Mutating a nanobody against a bacterial acylphosphatase

The target was an acylphosphatase from Lactobacillaceae. Its binding site comprised a helical surface and an adjoining loop.

Target sequence: MKPTLELIAFGTVQGVGFRWATKQIADQLGLNGSVTNLADGSVKILAQGDHHKLDQLVQQIKTAPTSAAEVTDVSLRFIKHDEFKGFSVN

Starting nanobody: QVQLVESGGGLVQAGGSLRLSCAASGFAVESVNVHWYRQAPGKEREWVAAIRKGGNRTHYADSVKGRFTISRDNAKNTVYLQMNSLKPEDTAVYYCNVIPPGSTYYGDSYWGQGTQVTVSS

Predicted starting complex, target first:
Amino acid sequence: MKPTLELIAFGTVQGVGFRWATKQIADQLGLNGSVTNLADGSVKILAQGDHHKLDQLVQQIKTAPTSAAEVTDVSLRFIKHDEFKGFSVN
Amino acid sequence: QVQLVESGGGLVQAGGSLRLSCAASGFAVESVNVHWYRQAPGKEREWVAAIRKGGNRTHYADSVKGRFTISRDNAKNTVYLQMNSLKPEDTAVYYCNVIPPGSTYYGDSYWGQGTQVTVSS
Repeated sequence: MKPTLELIAFGTVQGVGFRWATKQIADQLGLNGSVTNLADGSVKILAQGDHHKLDQLVQQIKTAPTSAAEVTDVSLRFIKHDEFKGFSVN
Repeated sequence: QVQLVESGGGLVQAGGSLRLSCAASGFAVESVNVHWYRQAPGKEREWVAAIRKGGNRTHYADSVKGRFTISRDNAKNTVYLQMNSLKPEDTAVYYCNVIPPGSTYYGDSYWGQGTQVTVSS
């Protein structure tokens, strides 16, 4: 089990290229994890890696990773999760 | 090759103003979100402001909102941070940061060398 950042993004975040852009950012930062659309219209990101890189991911998400997206709120917490290999879009 | 060079720092009295520049090469500044961070002595680096790719939408930390303005000049490939009503608490090294477009996994996100801002009371 490994410390994992859970980030849930709210707003106009589905159908706007959000998950793909998140994967591109995570890959460039060397972060492992996943990004998933949730049934309530939000997006859940699970990320593992260096603390400074995790902070960079958070700021990129808060400022929206695509021009079509709008992030109105973000929920952050650390959870325990099995180790991810790479960063996947679910 | 991607590079960022910050400039415009200096010593200024409280209430004064400075304009920082982040000159980019190797990519177009309008193609990425550009962020400013700062780090005061003995403290962790903190986020300050961002300008979104593809437009002029901007975001600010609460501590600087209303005093700092981020902007971009595409022709000069440069991002600016106009800092007004400066306080001693704004004393820090200021860095710009991008994650350049493309699929390179071998480089970290890119930072400039930083520019020192010192605000005297």

Every structure and binding outcome here was computed rather than measured. Each step mutated the reference, meaning the best design so far, which was initially the starting nanobody. Residues belong to the nanobody, whose binding loops are CDR1, CDR2 and CDR3, unless assigned to the target.

1. Pro101 in CDR3, which only grazed target Gln28, was mutated to Leu. With leucine in the sequence, predicted affinity was higher, and the variant became the reference. Leu101 lay against target Gln24 and Ile25, suggesting that its longer nonpolar side chain reached helical surface that proline could not.

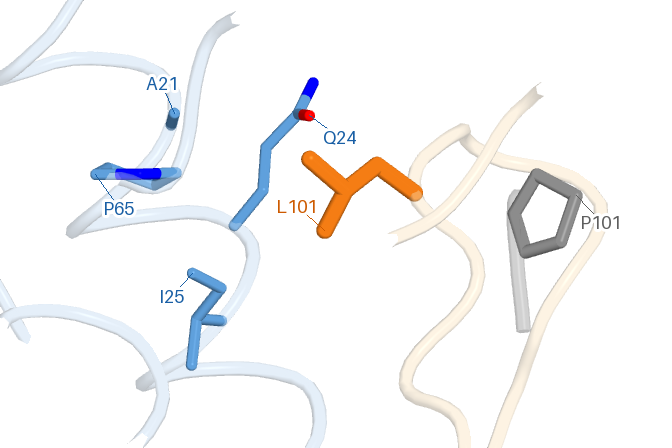
Pro101 to Leu near target Ala21, Gln24, Ile25 and Pro65, with the old side chain gray, the new one orange and target residues blue. These views use one predicted model apiece and draw its polar contacts as dashes; the discussion ignores those that don't recur across predictions.

2. Asn33 to Asp in CDR1 was paired with Ile99 to Leu in CDR3. Asn33 had hydrogen-bonded to the backbone of target Ala64, while Ile99 nestled among target Ile25, Gln28, Leu29 and Gln60. The predicted hold became far looser, and the reference stood. No reliable binding pose emerged. A charge beside the target backbone may have been costly, but neither mutation was tested alone.

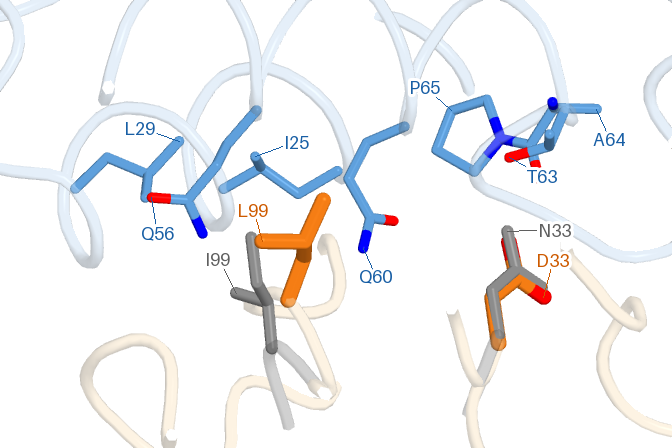
Ile99 to Leu and Asn33 to Asp, overlaid on the earlier pose near target Ile25, Leu29, Gln60 and Ala64.

3. Lys53 to Glu in CDR2 accompanied Gly107 to Asn in CDR3. The old residues had brushed target Ser67 and Gln28, respectively. The variant was predicted to outperform the reference and replaced it. Glu53 rested against target Ser67 and hydrogen-bonded to its backbone, while Asn107 remained peripheral. The new bond offered a plausible explanation, although the contributions were not separated.

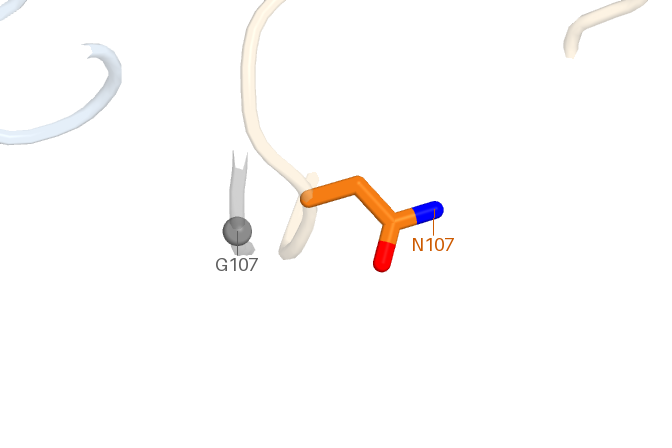
Gly107 to Asn, with no target residue near enough to be drawn.

4. Arg52 in CDR2 was mutated to Tyr. Arginine had hydrogen-bonded to the target backbone at Thr63, Thr66 and Ala69 and formed a salt bridge with target Glu70. Computed binding strength shrank sharply, and the mutation was dropped. The variant could not be placed with confidence. Tyrosine's hydroxyl probably could not replace a guanidinium group, which donates hydrogen bonds in several directions.

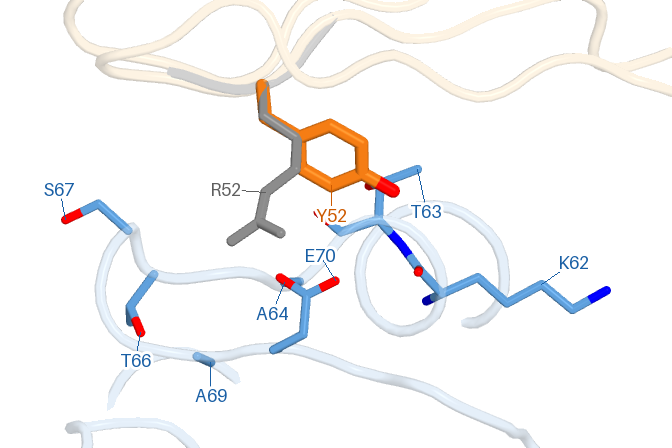
Arg52 to Tyr, overlaid on the earlier pose near target Thr63, Thr66, Ala69 and Glu70.

5. Arg52 to Asn was combined with Leu101 to Pro. Arg52 had engaged the target loop, and Leu101 had covered target Trp20, Ala21 and Ile25. The complex was expected to form far less readily, so the reference remained. Its geometry was uncertain, but shortening Arg52 while reversing step 1 presumably weakened separate parts of the interface.

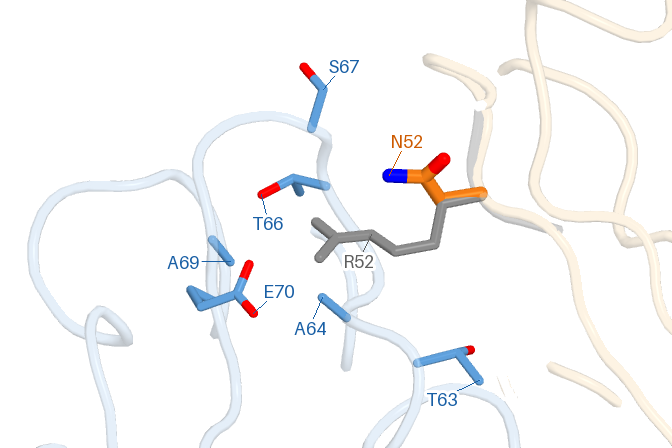
Arg52 to Asn, overlaid on the earlier pose near target Thr63, Thr66, Ala69 and Glu70.

6. Arg52 to Asn came with Ile99 to Phe, altering residues that had touched the target's loop and helices, respectively. With both present, predicted affinity was far lower, and the pair was discarded. No dependable pose was available to show how the loss divided between them.

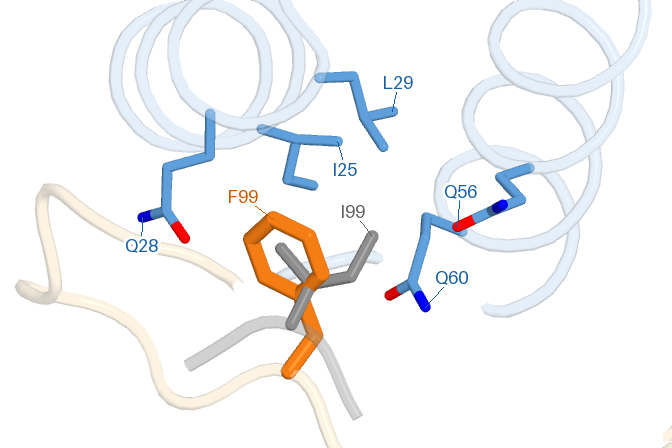
Ile99 to Phe near target Ile25, Gln28, Leu29 and Gln60.

7. Ile99 to Phe was paired with Pro100 to Leu. Ile99 had contacted target Ile25, Gln28, Leu29 and Gln60, and the Pro100 backbone had hydrogen-bonded to target Gln28. The modelled hold tightened, and both mutations were kept. Those contacts persisted, and Glu53 gained a hydrogen bond to target Ser67. The larger ring may have fitted the helical patch better, or removing proline may have relaxed CDR3.

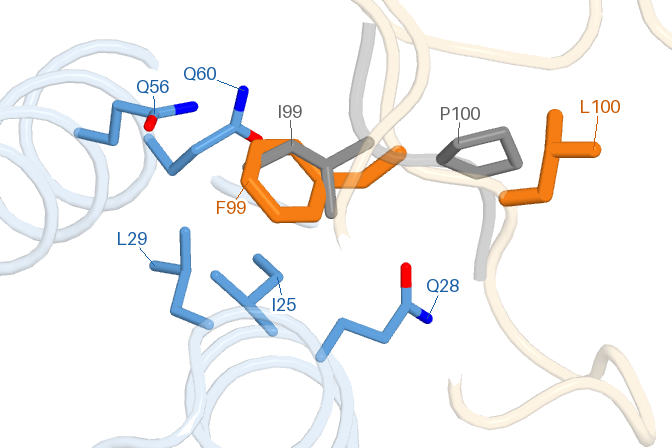
Ile99 to Phe and Pro100 to Leu near target Ile25, Gln28, Leu29 and Gln60.

8. Arg52 to Asn was joined by Tyr105 to Asn in CDR3. Arg52 had bound the target backbone and target Glu70, whereas Tyr105 had no lasting partner. In the prediction, this variant fared far worse than the reference and was set aside. Neither asparagine touched the target consistently, so losing arginine's bonds probably contributed.

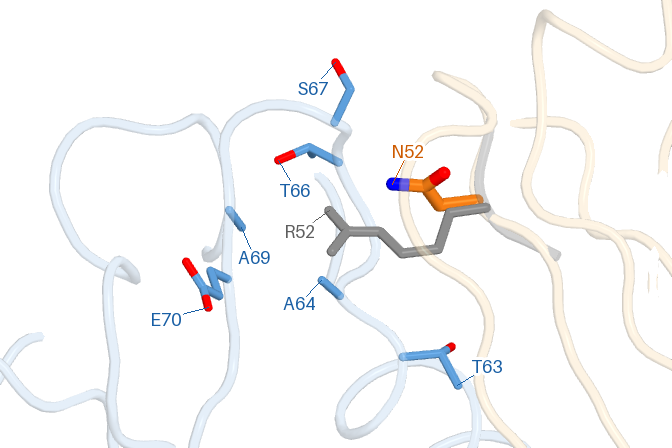
Arg52 to Asn near target Thr63, Thr66, Ala69 and Glu70.

9. CDR3 received Asn97 to Leu, Leu100 to Met and Ser109 to Arg. Asn97 had skimmed target Gln56, Ser109 had hydrogen-bonded to it, and the Leu100 backbone had bonded to target Gln28. Predicted binding strength fell steeply, leaving the reference unchanged. No trustworthy pose resulted. Larger side chains might have crowded target Gln56, but no single mutation could be blamed.

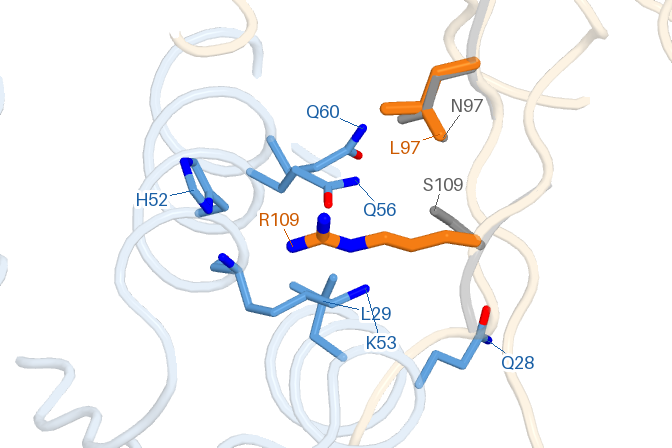
Ser109 to Arg and Asn97 to Leu, overlaid on the earlier pose near target Gln28, Lys53 and Gln56.

10. Arg52, still bonded to the target backbone and target Glu70, was mutated to Asn alone. The complex was expected to form less readily, and arginine stayed. Asn52 reached only the backbone of target Thr63, apparently being too short to span the loop. New contacts from Arg57 to the target Ala69 backbone and from Phe99 to target Gln56 did not compensate. The larger loss in step 8 implied that mutating Tyr105 had added harm, which its contacts did not explain.

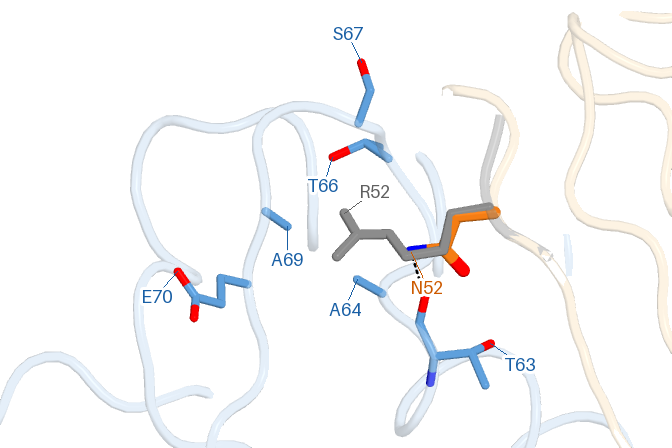
Arg52 to Asn beside target Thr63, Ala64, Thr66, Ser67, Ala69 and Glu70.

11. Glu53 to Gln and His59 to Phe in CDR2 accompanied Asp108 to Gly in CDR3. Glu53 had bonded to target Ser67, His59 had leaned on target Thr63, and Asp108 had formed a salt bridge with target Lys53. The variant was predicted to bind more tightly and became the reference. Gln53 kept contact without hydrogen bonds, Phe59 covered target Thr63, and Gly108 grazed target Gln28. Asn33 gained hydrogen bonds to target Thr63, and framework Glu44 met target His51. The salt bridges of both Asp108 and Arg52 disappeared, so a better overall fit may have outweighed them.

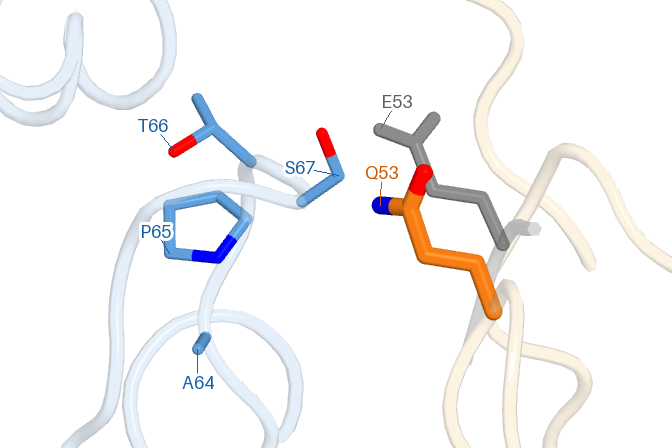
Glu53 to Gln near target Ala64, Pro65, Thr66 and Ser67.

12. Gln53 to Ile and Phe59 to Met replaced residues resting on target Ser67 and Thr63, respectively. The computed hold loosened, and neither mutation was kept. Both contacts survived, and Met59 also reached target Lys62. However, hydrogen bonds from Arg52 to the target Ser67 backbone and from the Ser109 backbone to target Gln28 vanished, perhaps reflecting a shifted fit.

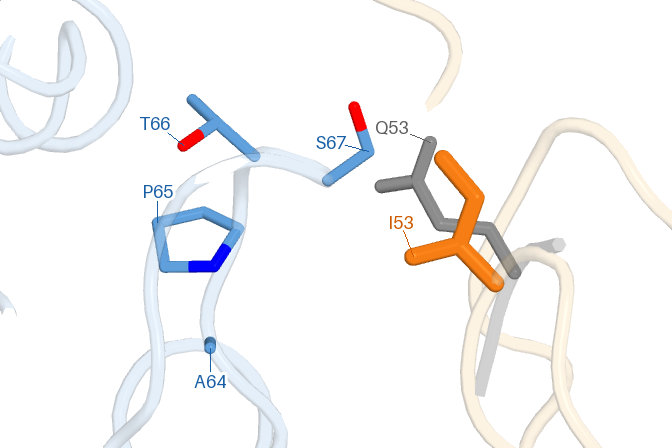
Gln53 to Ile near target Ala64, Pro65, Thr66 and Ser67.

13. Arg52 to Tyr was combined with Phe99 to Leu. Arg52 had bonded to the target backbone at Thr63, Ala64, Thr66, Ser67 and Ala69, while Phe99 occupied the helical patch. The variant was predicted to perform far worse than the reference, which was retained. It had no convincing pose. The result echoed step 4, although the smaller residue at 99 may also have mattered.

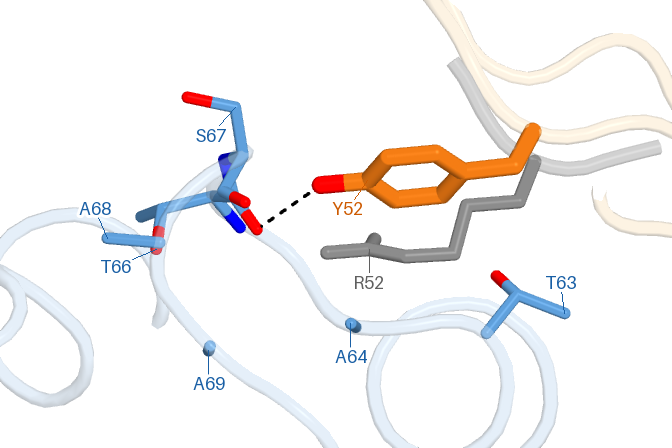
Arg52 to Tyr near target Thr63, Ala64, Thr66, Ser67 and Ala69.

14. Phe59, which lay against target Thr63, was mutated to Asn. Modelled binding strength shrank, and phenylalanine stayed. Asn59 scarcely reached that threonine, Glu44 lost its packing against target His51, and Arg52 lost bonds to the target backbone at Thr63 and Ala64 while regaining its salt bridge. The ring probably helped seat the surrounding interface.

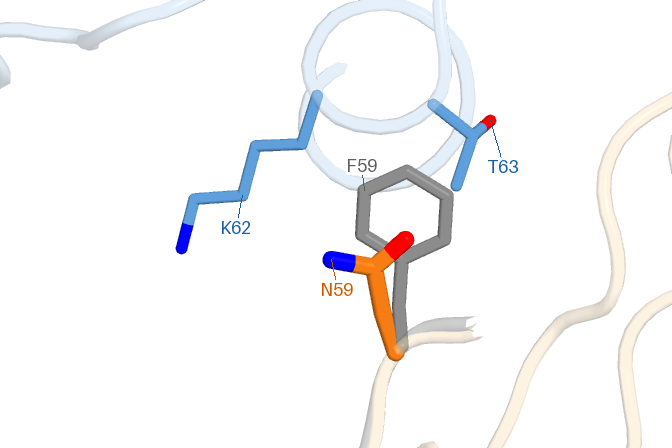
Phe59 to Asn near target Lys62 and Thr63.

15. Gly108, in light contact with target Gln28, was returned to Asp. The complex was predicted to form less readily, so glycine remained. Asp108 only brushed target Gln28, Leu29 and Lys53, without a salt bridge. Ser109 switched its hydrogen bonding from target Gln28 to target Gln56, His35 lost a bond to target Thr63, and Glu44 lost its packing against target His51. This reversal suggested that glycine had contributed in step 11, perhaps through its small size or flexibility.

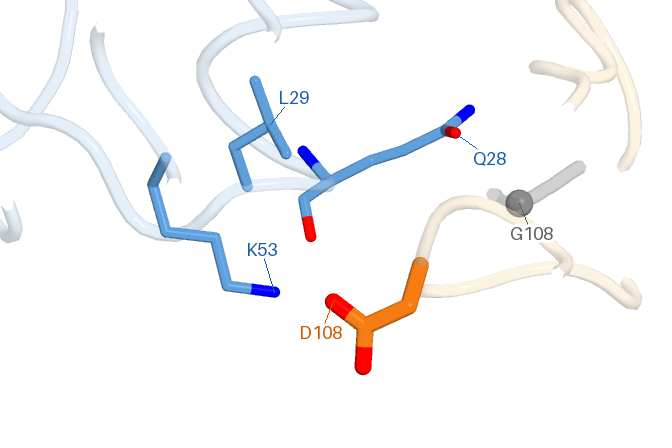
Gly108 to Asp near target Gln28, Leu29 and Lys53.

16. Ala28 to Thr and Asn33 to Leu in CDR1 came with Ser109 to Tyr. Ala28 had no persistent contact, Asn33 had hydrogen-bonded to target Thr63 and Ala64, and the Ser109 backbone had bonded to target Gln28. With these mutations, predicted affinity was far lower, and the reference stood. The pose was unresolved. Leucine's inability to form side-chain hydrogen bonds and tyrosine's bulk were both possible causes.

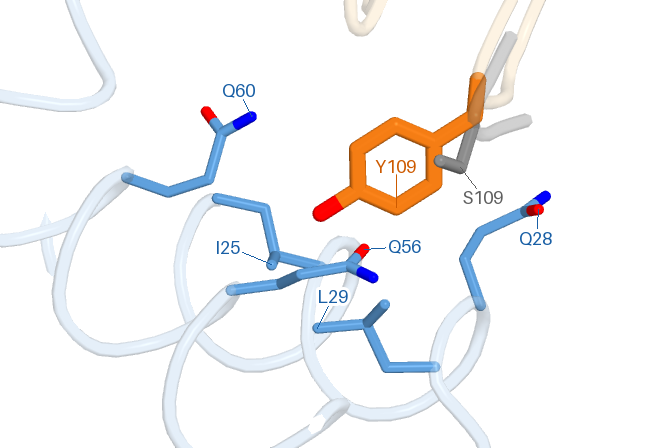
Ser109 to Tyr, overlaid on the earlier pose near target Gln28, Leu29 and Gln56.

The best design was that of step 11, which had a confidently modelled interface and was predicted to bind far better than the start. It carried Lys53 to Gln, His59 to Phe, Ile99 to Phe, Pro100 to Leu, Pro101 to Leu, Gly107 to Asn and Asp108 to Gly.

Final sequence: QVQLVESGGGLVQAGGSLRLSCAASGFAVESVNVHWYRQAPGKEREWVAAIRQGGNRTFYADSVKGRFTISRDNAKNTVYLQMNSLKPEDTAVYYCNVFLLGSTYYNGSYWGQGTQVTVSS

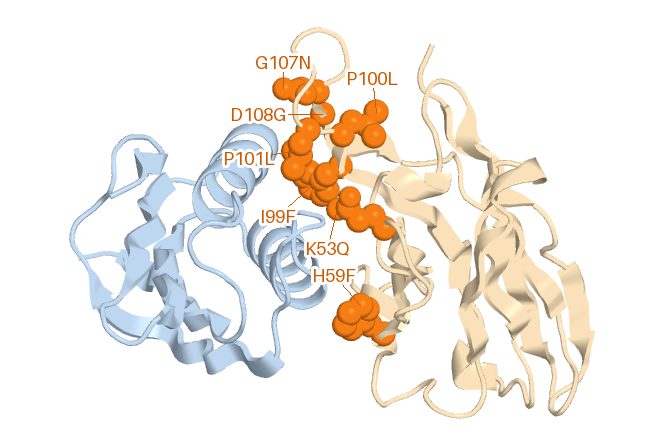
The final complex, with the target pale blue, the nanobody pale orange and side chains differing from the start as orange spheres.

At the target loop, the predictions favored hydrogen-bond donors, above all the long Arg52, supported by the small polar Asn33. On the helices they favored nonpolar bulk: Leu101 against target Trp20, Ala21, Gln24 and Ile25, Phe59 against target Thr63, and Phe99 near target Ile25 and Leu29, although Phe99 was favored only together with Leu100. His35, Tyr37, Trp47 and Trp111 covered target Gln56 and Gln59 but were never varied. Glycine was preferred to aspartate at 108.

The predictions disfavored Tyr or Asn at 52 and Asn at 59. Less certainly, because they came in combinations, replacing Asn33 and enlarging Ser109 were also changes to avoid. Overall, they favored backbone hydrogen bonds and close packing over the preservation of salt bridges.